Researcher: The target is a TetR-type helix-turn-helix domain protein from Bacillales, and the binder is a nanobody, numbered sequentially along its chain.

Target: MSPREDQQSRKQHILEAAAVLFAERGYYKTTTADVARAVGVTQPYVFHFFKSKEELYLAVLEQASKQIYYAFESVEARPEELKESLGLAFAKLLETHRNEILLVMMSYAIPEPAVREFTRQCFDVVYDRLKARFEQAGFPNPGNEASAFIGTGLVISLSESVGLSKLLPWC

Starting design: QVQLVESGGGLVQAEGSLRLSCLVSGDTFNFFLMGWYRQAPGKQREFVARIFRFLEPEYADSVRGRFTISKDNSKKTLYLQMGSLQPEDTAVYYCRLHGPGDYWGQGTQVTVSS

Modelled complex:
């Protein structure tokens, strides 16, 4: 493994530890010192990759948003199966990447301007992609379908966060 | 309103290099997805490279190791450094910025002669 690949691996470990801590303690209570301690590195080492707690948090959100984007992009389904297949892809991400997915789904509640703007961009991209998928599949109101699908994702995220499964429309 | 202007295309011999630029005009350069796509004659448009704000860039397998995507925030410019060019890289190259909004450039022709 090259030195460049070792640094990329260490950066990813910091992101993973950060996602856990942000999910457990919230944005405001988590510090970069906590993240450094969890990874077994110094705080200056964390700052080598991320110039602030805010940048580290945004990087976690970017990772989660990328995973959602590609999970949906990878879905191949006939029109009548599309919503179910996209839903299963999202459910799989919650199973495999729980913390960062829940973080991006709830990031609208953090009142920091940079976080809200980044969240807006993430949902904008997902909305446009879902709308295009539903339009190509022949749905009569693809924008409404995209909004409703995102709304279902929010209900699922709430259900997972507080352990209240009766909120799920299919359960 | 956002506009994208690609430049830097042209004719180059195999094994040569080119650097494409995409100048962004508008209020913002902080897009969630920023990247390059290409379309060869008679083929579908395909992904080439994508850059993120905080994560490592991504590349299509066909260009990995030969192309490098980068950006300069102060110049509001997205770049594609293309090395070890082959005739199969001949295409119209488009920059794309998405989130907020979805914007495509008009394209710049790259022709690689054998």
């Amino acid at each position: 493994m090259s030195p460049r690949e070792d640094q990329q691996s260490r950066k990813q470990h910091i992101l993973e530890a950060a996602a856990v801590l942000f999910a457990e303690r919230g944005y405001y209570k988590t510090t970069t010192a906590d993240v450094a301690r969890a990874v077994g590195v110094t705080q200056p080492y964390v700052f080598h990759f991320f110039k602030s707690k805010e940048e580290l948090y945004l990087a976690v959100l970017e990772q989660a948003s990328k995973q959602i984007y590609y999970a949906f992009e990878s879905v191949e389904a006939r029109p009548e199966e599309l919503k179910e297949s996209l839903g299963l892809a999202f459910a799989k991400l919650l199973e495999t990447h729980r913390n960062e997915i829940l973080l991006v789904m709830m990031s609208y509640a953090i009142p920091e301007p940079a976080v809200r703007e980044f969240t807006r961009q993430c949902f904008d991209v997902v909305y446009d992609r879902l709308k295009a998928r539903f339009e190509q599949a022949g749905f009569p109101n693809p924008g409404n379908e995209a909004s409703a699908f995102i709304g279902t994702g929010l209900v699922i995220s709430l259900s997972e966060s507080v352990g209240l499964s009766k909120l799920l429309p299919w359960c | 309103q956002v506009q994208l202007v690609e430049s830097g295309g042209g004719l180059v011999q195999a094994e040569g290099s080119l650097r494409l630029s995409c100048l962004v005009s508008g209020d913002t350069f902080n897009f969630f997805l920023m990247g390059w796509y290409r379309q060869a004659p008679g083929k579908q448009r395909e992904f080439v490279a994508r850059i993120f704000r905080f994560l490592e860039p991504e590349y299509a397998d066909s260009v990995r190791g030969r192309f490098t995507i980068s950006k300069d925030n102060s110049k509001k410019t997205l770049y594609l450094q293309m090395g070890s060019l082959q005739p199969e890289d001949t295409a119209v190259y488009y920059c794309r910025l998405h989130g907020p909004g979805d914007y495509w450039g008009q394209g710049t022709q790259v022709t690689v002669s054998s």

How does the binder sit?

Modeller: Every structure and binding effect here is inferred by computation, not observed. The nanobody lies across the target's helices. Its CDR1 places F32 among the target's E62, S65, F118, C122 and V125. In CDR2, the backbone of residues 53 to 55 hydrogen-bonds to the target's E62, while E56 and E58 pair with the target's K11 and K66. CDR3 reaches the target's Q121, D124, V125 and D128.

Researcher: Does the binder edit L55R, in CDR2, weaken or strengthen binding?

Modeller: It is predicted to weaken it greatly. L55 rests against the target's E62, Q63 and K66, and with arginine no reliable pose emerges. A long, charged side chain may be hard to fit beside K66.

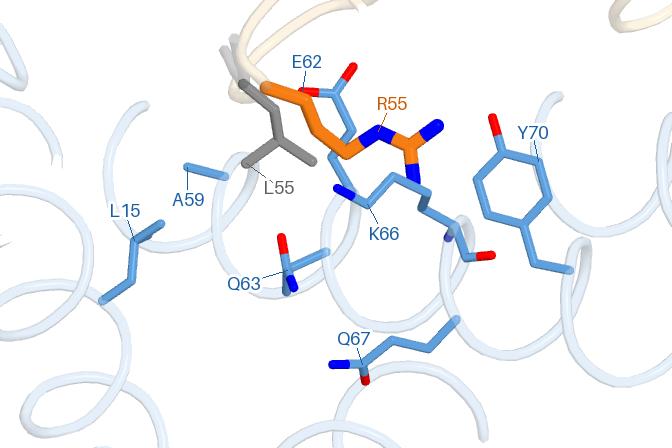
L55R overlaid on the earlier pose near the target's E62, Q63 and K66, with the old side chain gray, the new one orange and target residues blue. These views use one predicted model apiece and draw its polar contacts as dashes; the description keeps to bonds found in a majority of the models.

Researcher: Would you expect F32Y, in CDR1, to help the binder engage?

Modeller: No, it should hinder engagement severely. The mutant cannot be placed with confidence. The target's F118, C122 and V125 give F32 largely nonpolar surroundings, which may leave no room or partner for an added hydroxyl.

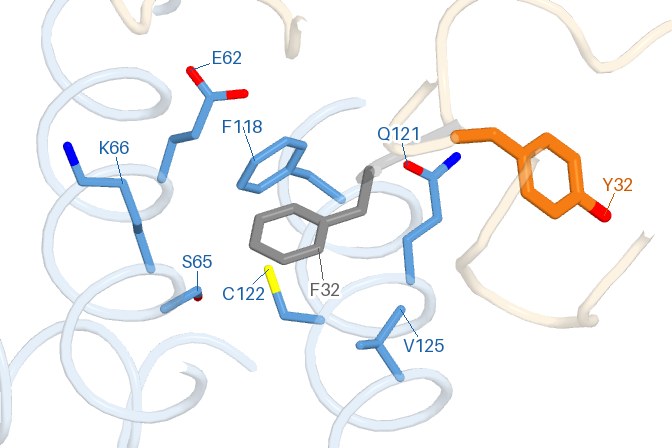
F32Y overlaid on the earlier pose near the target's F118, C122 and V125.

Researcher: Where does F54T land relative to the working design?

Modeller: Far below it in the predictions. The CDR2 phenylalanine covers the target's E55, L58, A59 and E62. Threonine adds a hydrogen bond to E62, but packs only against A59 and loses the backbone bond to K11. The new bond apparently cannot replace the ring's broad coverage.

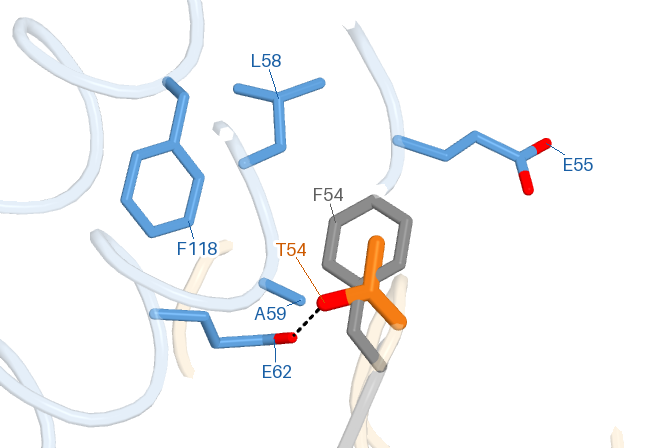
F54T beside the target's E55, L58, A59 and E62.

Researcher: Does L55W weaken or strengthen binding?

Modeller: It weakens predicted binding sharply. Leucine's fit against the target's E62, Q63 and K66 gives way to an uncertain pose. Tryptophan is hydrophobic too, so its bulk is the likelier problem.

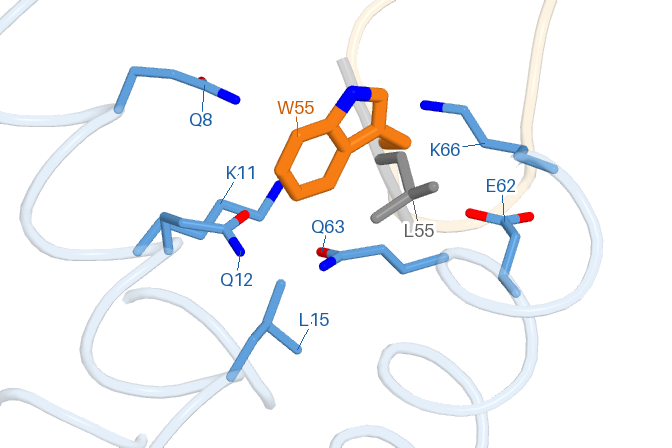
L55W with the target's K11, L15, E62, Q63 and K66.

Researcher: Would F52Y, F54Y and E58Q together help?

Modeller: No, they should hinder engagement badly, and no dependable pose results. Both CDR2 rings touching the target's E62 gain hydroxyls, and position 58 loses the charge that pairs with the target's K66. No single edit can be blamed.

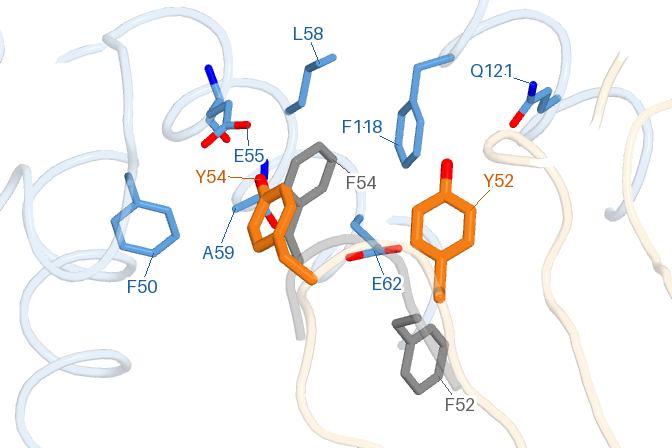
F54Y and F52Y overlaid on the earlier pose near the target's L58, E62 and F118.

Researcher: Where does F32D land?

Modeller: Below the working design, as modelled. Aspartate gives up the ring's packing and brings a negative charge near the target's E62, where repulsion is likely. The binder's N30 and H98 also lose hydrogen bonds.

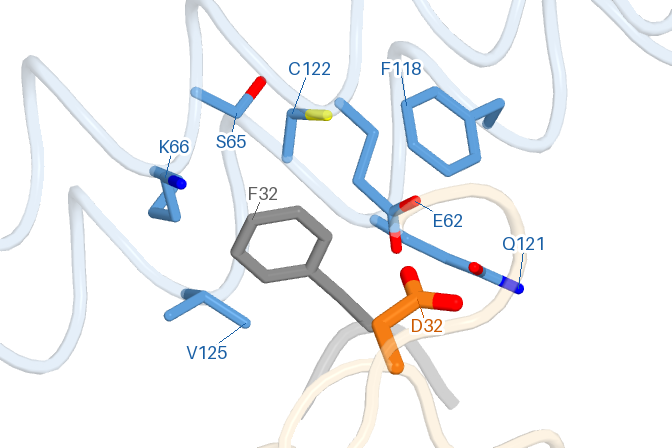
F32D among the target's E62, S65, F118 and V125.

Researcher: Does F52H weaken or strengthen binding?

Modeller: It is expected to weaken it greatly. F52 lies against the target's E62 and K66, whereas the histidine mutant has no trustworthy pose. A smaller, more polar ring may cover the carbon stems of those side chains poorly.

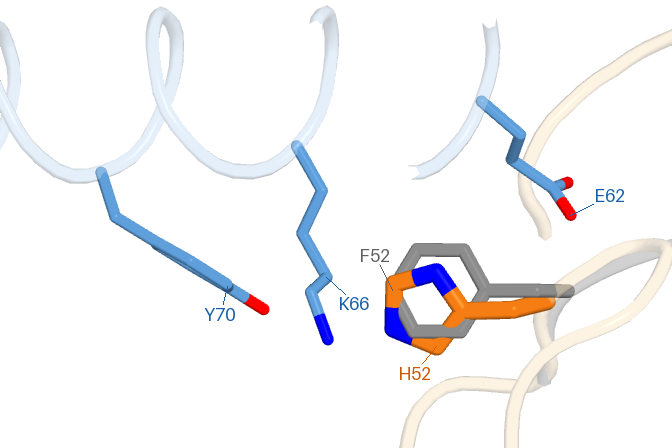
F52H overlaid on the earlier pose near the target's E62, K66 and Y70.

Researcher: Would you expect L55I to help?

Modeller: Yes, it should help, and this mutant becomes the working design. Isoleucine keeps leucine's contacts and adds the target's A59, while the binder's F54 reaches the target's F118. Branching nearer the backbone may seat the loop better, even though the binder's H98 loses its bond to the target's D128.

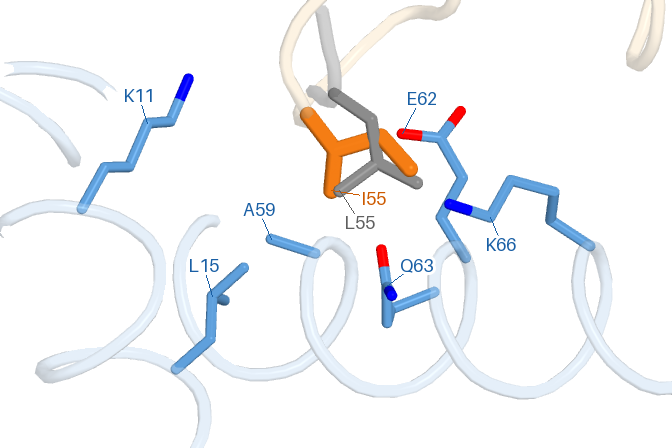
L55I against the target's A59, E62, Q63 and K66.

Researcher: Where does P100S, in CDR3, land?

Modeller: On par in the predictions, so it is not kept. Proline only grazes the target's D124, and serine merely brushes D124 and R120. Neither seems to contribute much here.

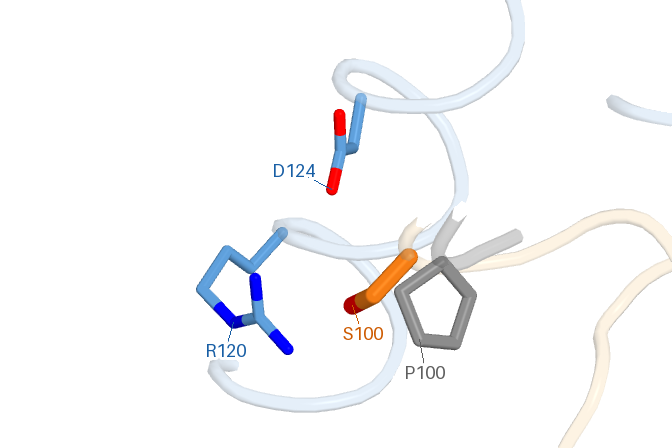
P100S near the target's R120 and D124.

Researcher: Does F54Y on its own weaken or strengthen binding?

Modeller: Neither; predicted binding is steady, and phenylalanine stays. Tyrosine loses the target's F118 but retains the backbone bonds and still covers E55, L58, A59 and E62. Keeping the ring appears to be enough.

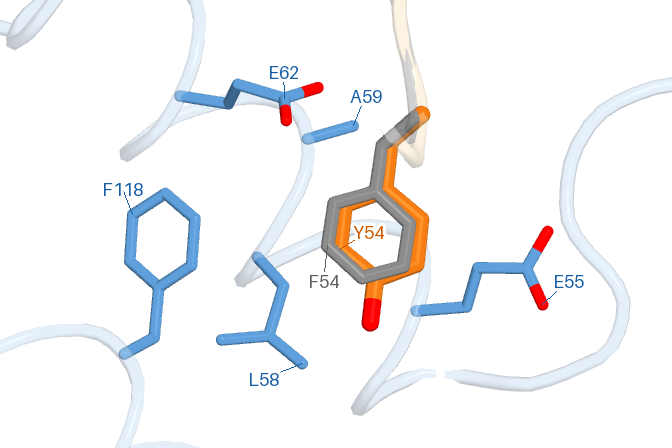
F54Y beside the target's L58, A59, E62 and F118.

Researcher: Would L33D, in CDR1, help engagement?

Modeller: No, it should hinder it severely in this design. L33 leans on the target's Y69 and Y70, and with aspartate the binder finds no convincing placement. Losing that nonpolar contact may be costly in these surroundings.

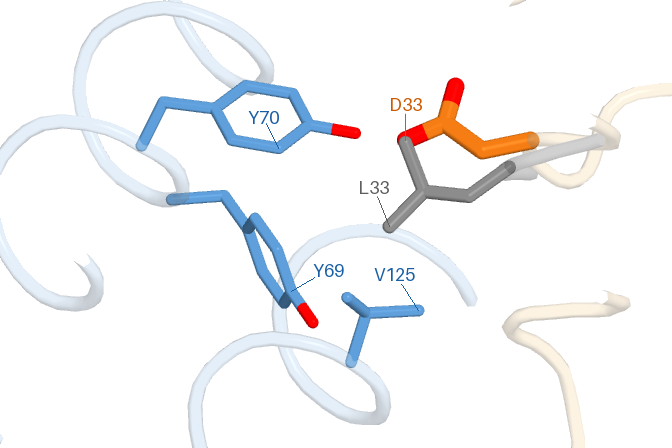
L33D overlaid on the earlier pose near the target's Y69, Y70 and V125.

Researcher: Where does the mutant with L33Y, R53K and I55V land?

Modeller: Its prediction falls far below the working design. K53 preserves arginine's contacts, but Y33 hardly reaches the target's Y69, and the shorter V55 lets go of the target's A59 and K66. The binder's R96 also loses its links to the target's Y69 and E73. Thinner packing is a plausible cause, though the edits cannot be separated.

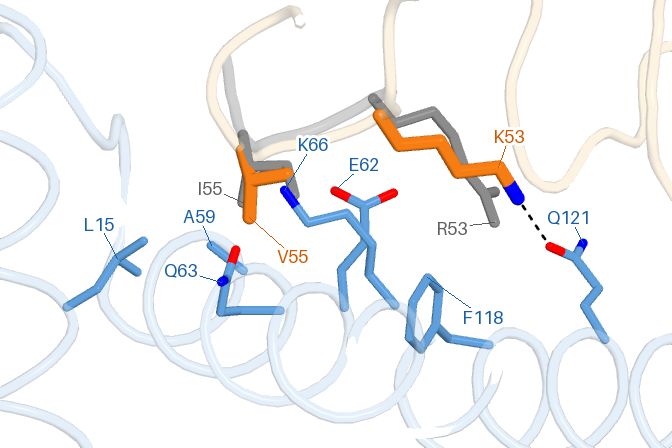
I55V and R53K with the target's A59, E62, K66, F118 and Q121.

Researcher: Do E56D, H98L and P100S together weaken or strengthen binding?

Modeller: They strengthen predicted binding, and all are carried forward. D56 keeps the salt bridge to the target's K11. In CDR3, L98 gives up histidine's hydrogen bond to the target's Y69 but still packs against Y69 and V125, a natural setting for leucine. S100 now hydrogen-bonds to the target's D124. P100S alone made little difference earlier, so the credit stays with the combination.

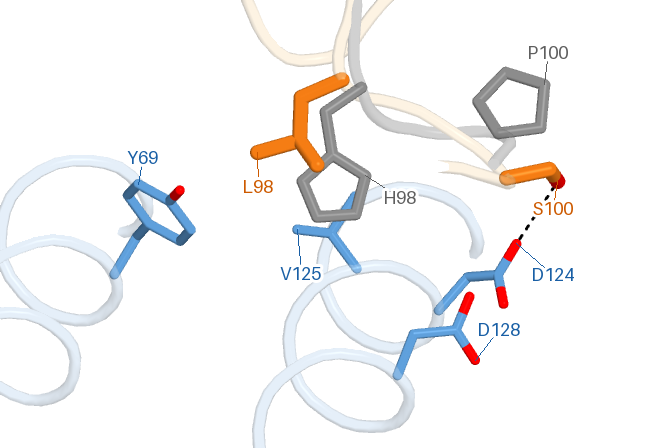
H98L and P100S near the target's Y69, D124 and V125.

Researcher: Would F52K, F54Y and I55T help?

Modeller: No, they should hinder engagement greatly, leaving the pose unresolved. F52K puts a positive charge where a ring meets the target's K66, and I55T makes a snug nonpolar contact smaller and more polar. F54Y was tolerated alone, which casts more suspicion on the other edits.

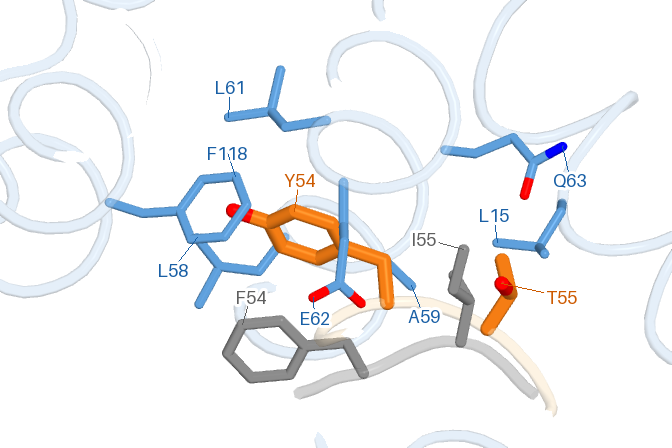
F54Y and I55T overlaid on the earlier pose near the target's L58, A59, E62 and Q63.

Researcher: Where does the mutant with F32Y, F54Q and S100D land?

Modeller: Far below, by prediction, with no credible pose. It repeats the unfavorable F32Y, removes the ring covering the target's L58 and A59, and puts an acid where serine bonds to the target's D124. Any of these could contribute.

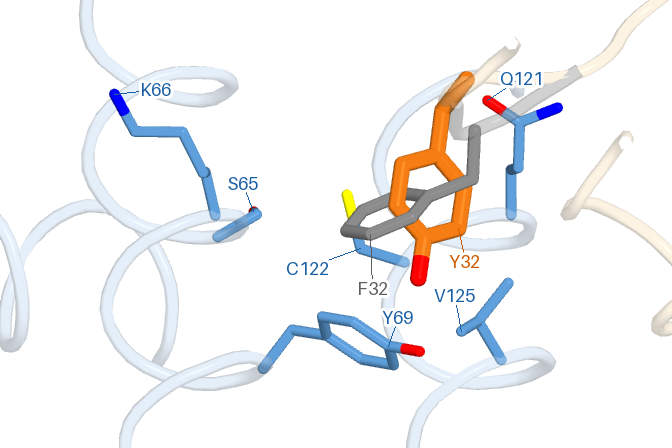
F32Y overlaid on the earlier pose near the target's Y69, C122 and V125.

Researcher: Does L33D weaken or strengthen binding in the current working design?

Modeller: It is predicted to strengthen it, and it is kept. Aspartate gives up leucine's contact with the target's Y69, but packs against Y70 and hydrogen-bonds to it. The binder's R96 regains its salt bridge to the target's E73 and no longer sits near the like-charged R129. The earlier L33D mutant lacked E56D, H98L and P100S, so the effect evidently depends on that background, although the contacts don't show why.

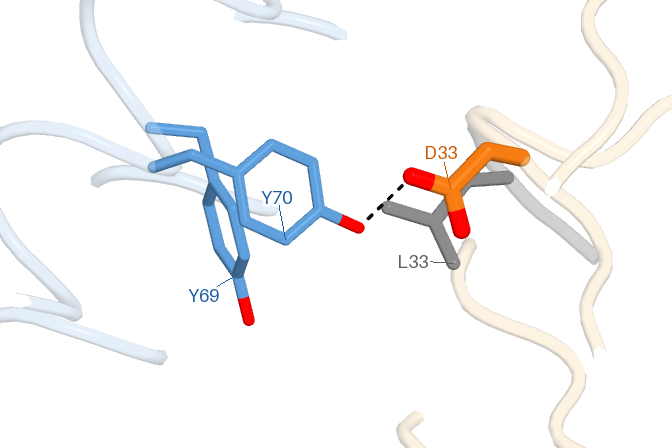
L33D beside the target's Y69 and Y70.

Researcher: Would D33S, F54L and I55F help?

Modeller: No, they should hinder engagement considerably, so none is kept. S33 still bonds to the target's Y70 but no longer packs against it. L54 loses packing on the target's E62 and F118, and F55 reaches the target's L15 at the expense of packing on A59 and E62. A looser fit around E62 may matter, but no edit is isolated.

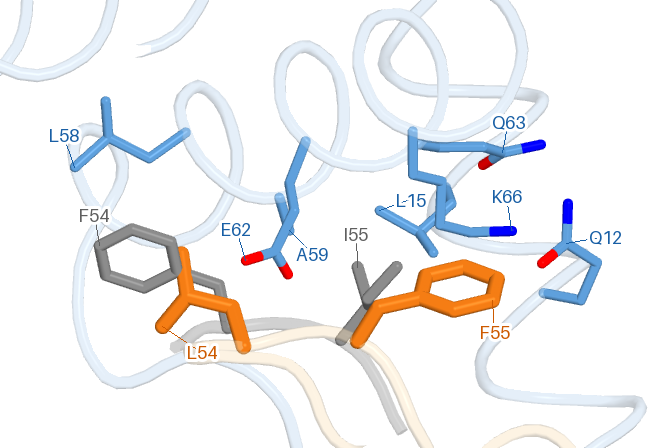
F54L and I55F with the target's L15, L58, A59, E62 and K66.

Researcher: Which design comes out best overall?

Modeller: The one carrying L33D, L55I, E56D, H98L and P100S. It is predicted to bind far better than the start, with a confidently modelled interface.

Final design: QVQLVESGGGLVQAEGSLRLSCLVSGDTFNFFDMGWYRQAPGKQREFVARIFRFIDPEYADSVRGRFTISKDNSKKTLYLQMGSLQPEDTAVYYCRLLGSGDYWGQGTQVTVSS

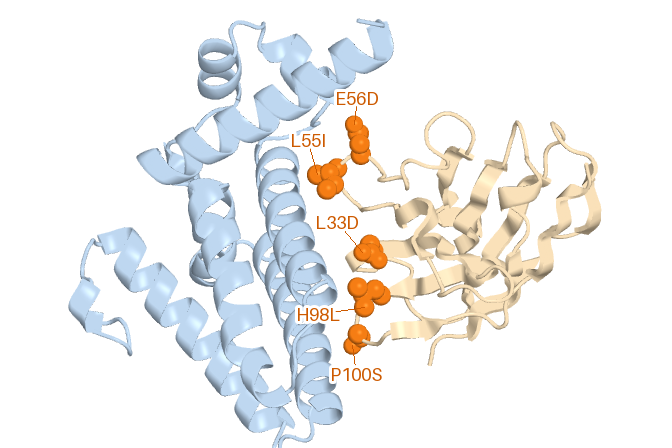
The whole final complex, with the target pale blue, the binder pale orange and side chains that differ from the start as orange spheres.

Researcher: What does this target want from a binder?

Modeller: The predictions favor well-fitted nonpolar side chains around a CDR2 backbone that hydrogen-bonds to the target's E62. That means phenylalanine at binder position 32 against the target's C122 and V125, phenylalanine at 52 over E62 and K66, phenylalanine or tyrosine at 54 over L58 and A59, and isoleucine at 55.

Around this core, the favored design has acids at 56 and 58 for the target's K11 and K66, R50 for the target's Y70, and R96 for the target's Y69 and E73. Aspartate at 33 is favored only in the background containing D56, L98 and S100.

The predictions argue against tyrosine or aspartate at 32, histidine at 52, trading the ring at 54 for a small polar group, and arginine or tryptophan at 55.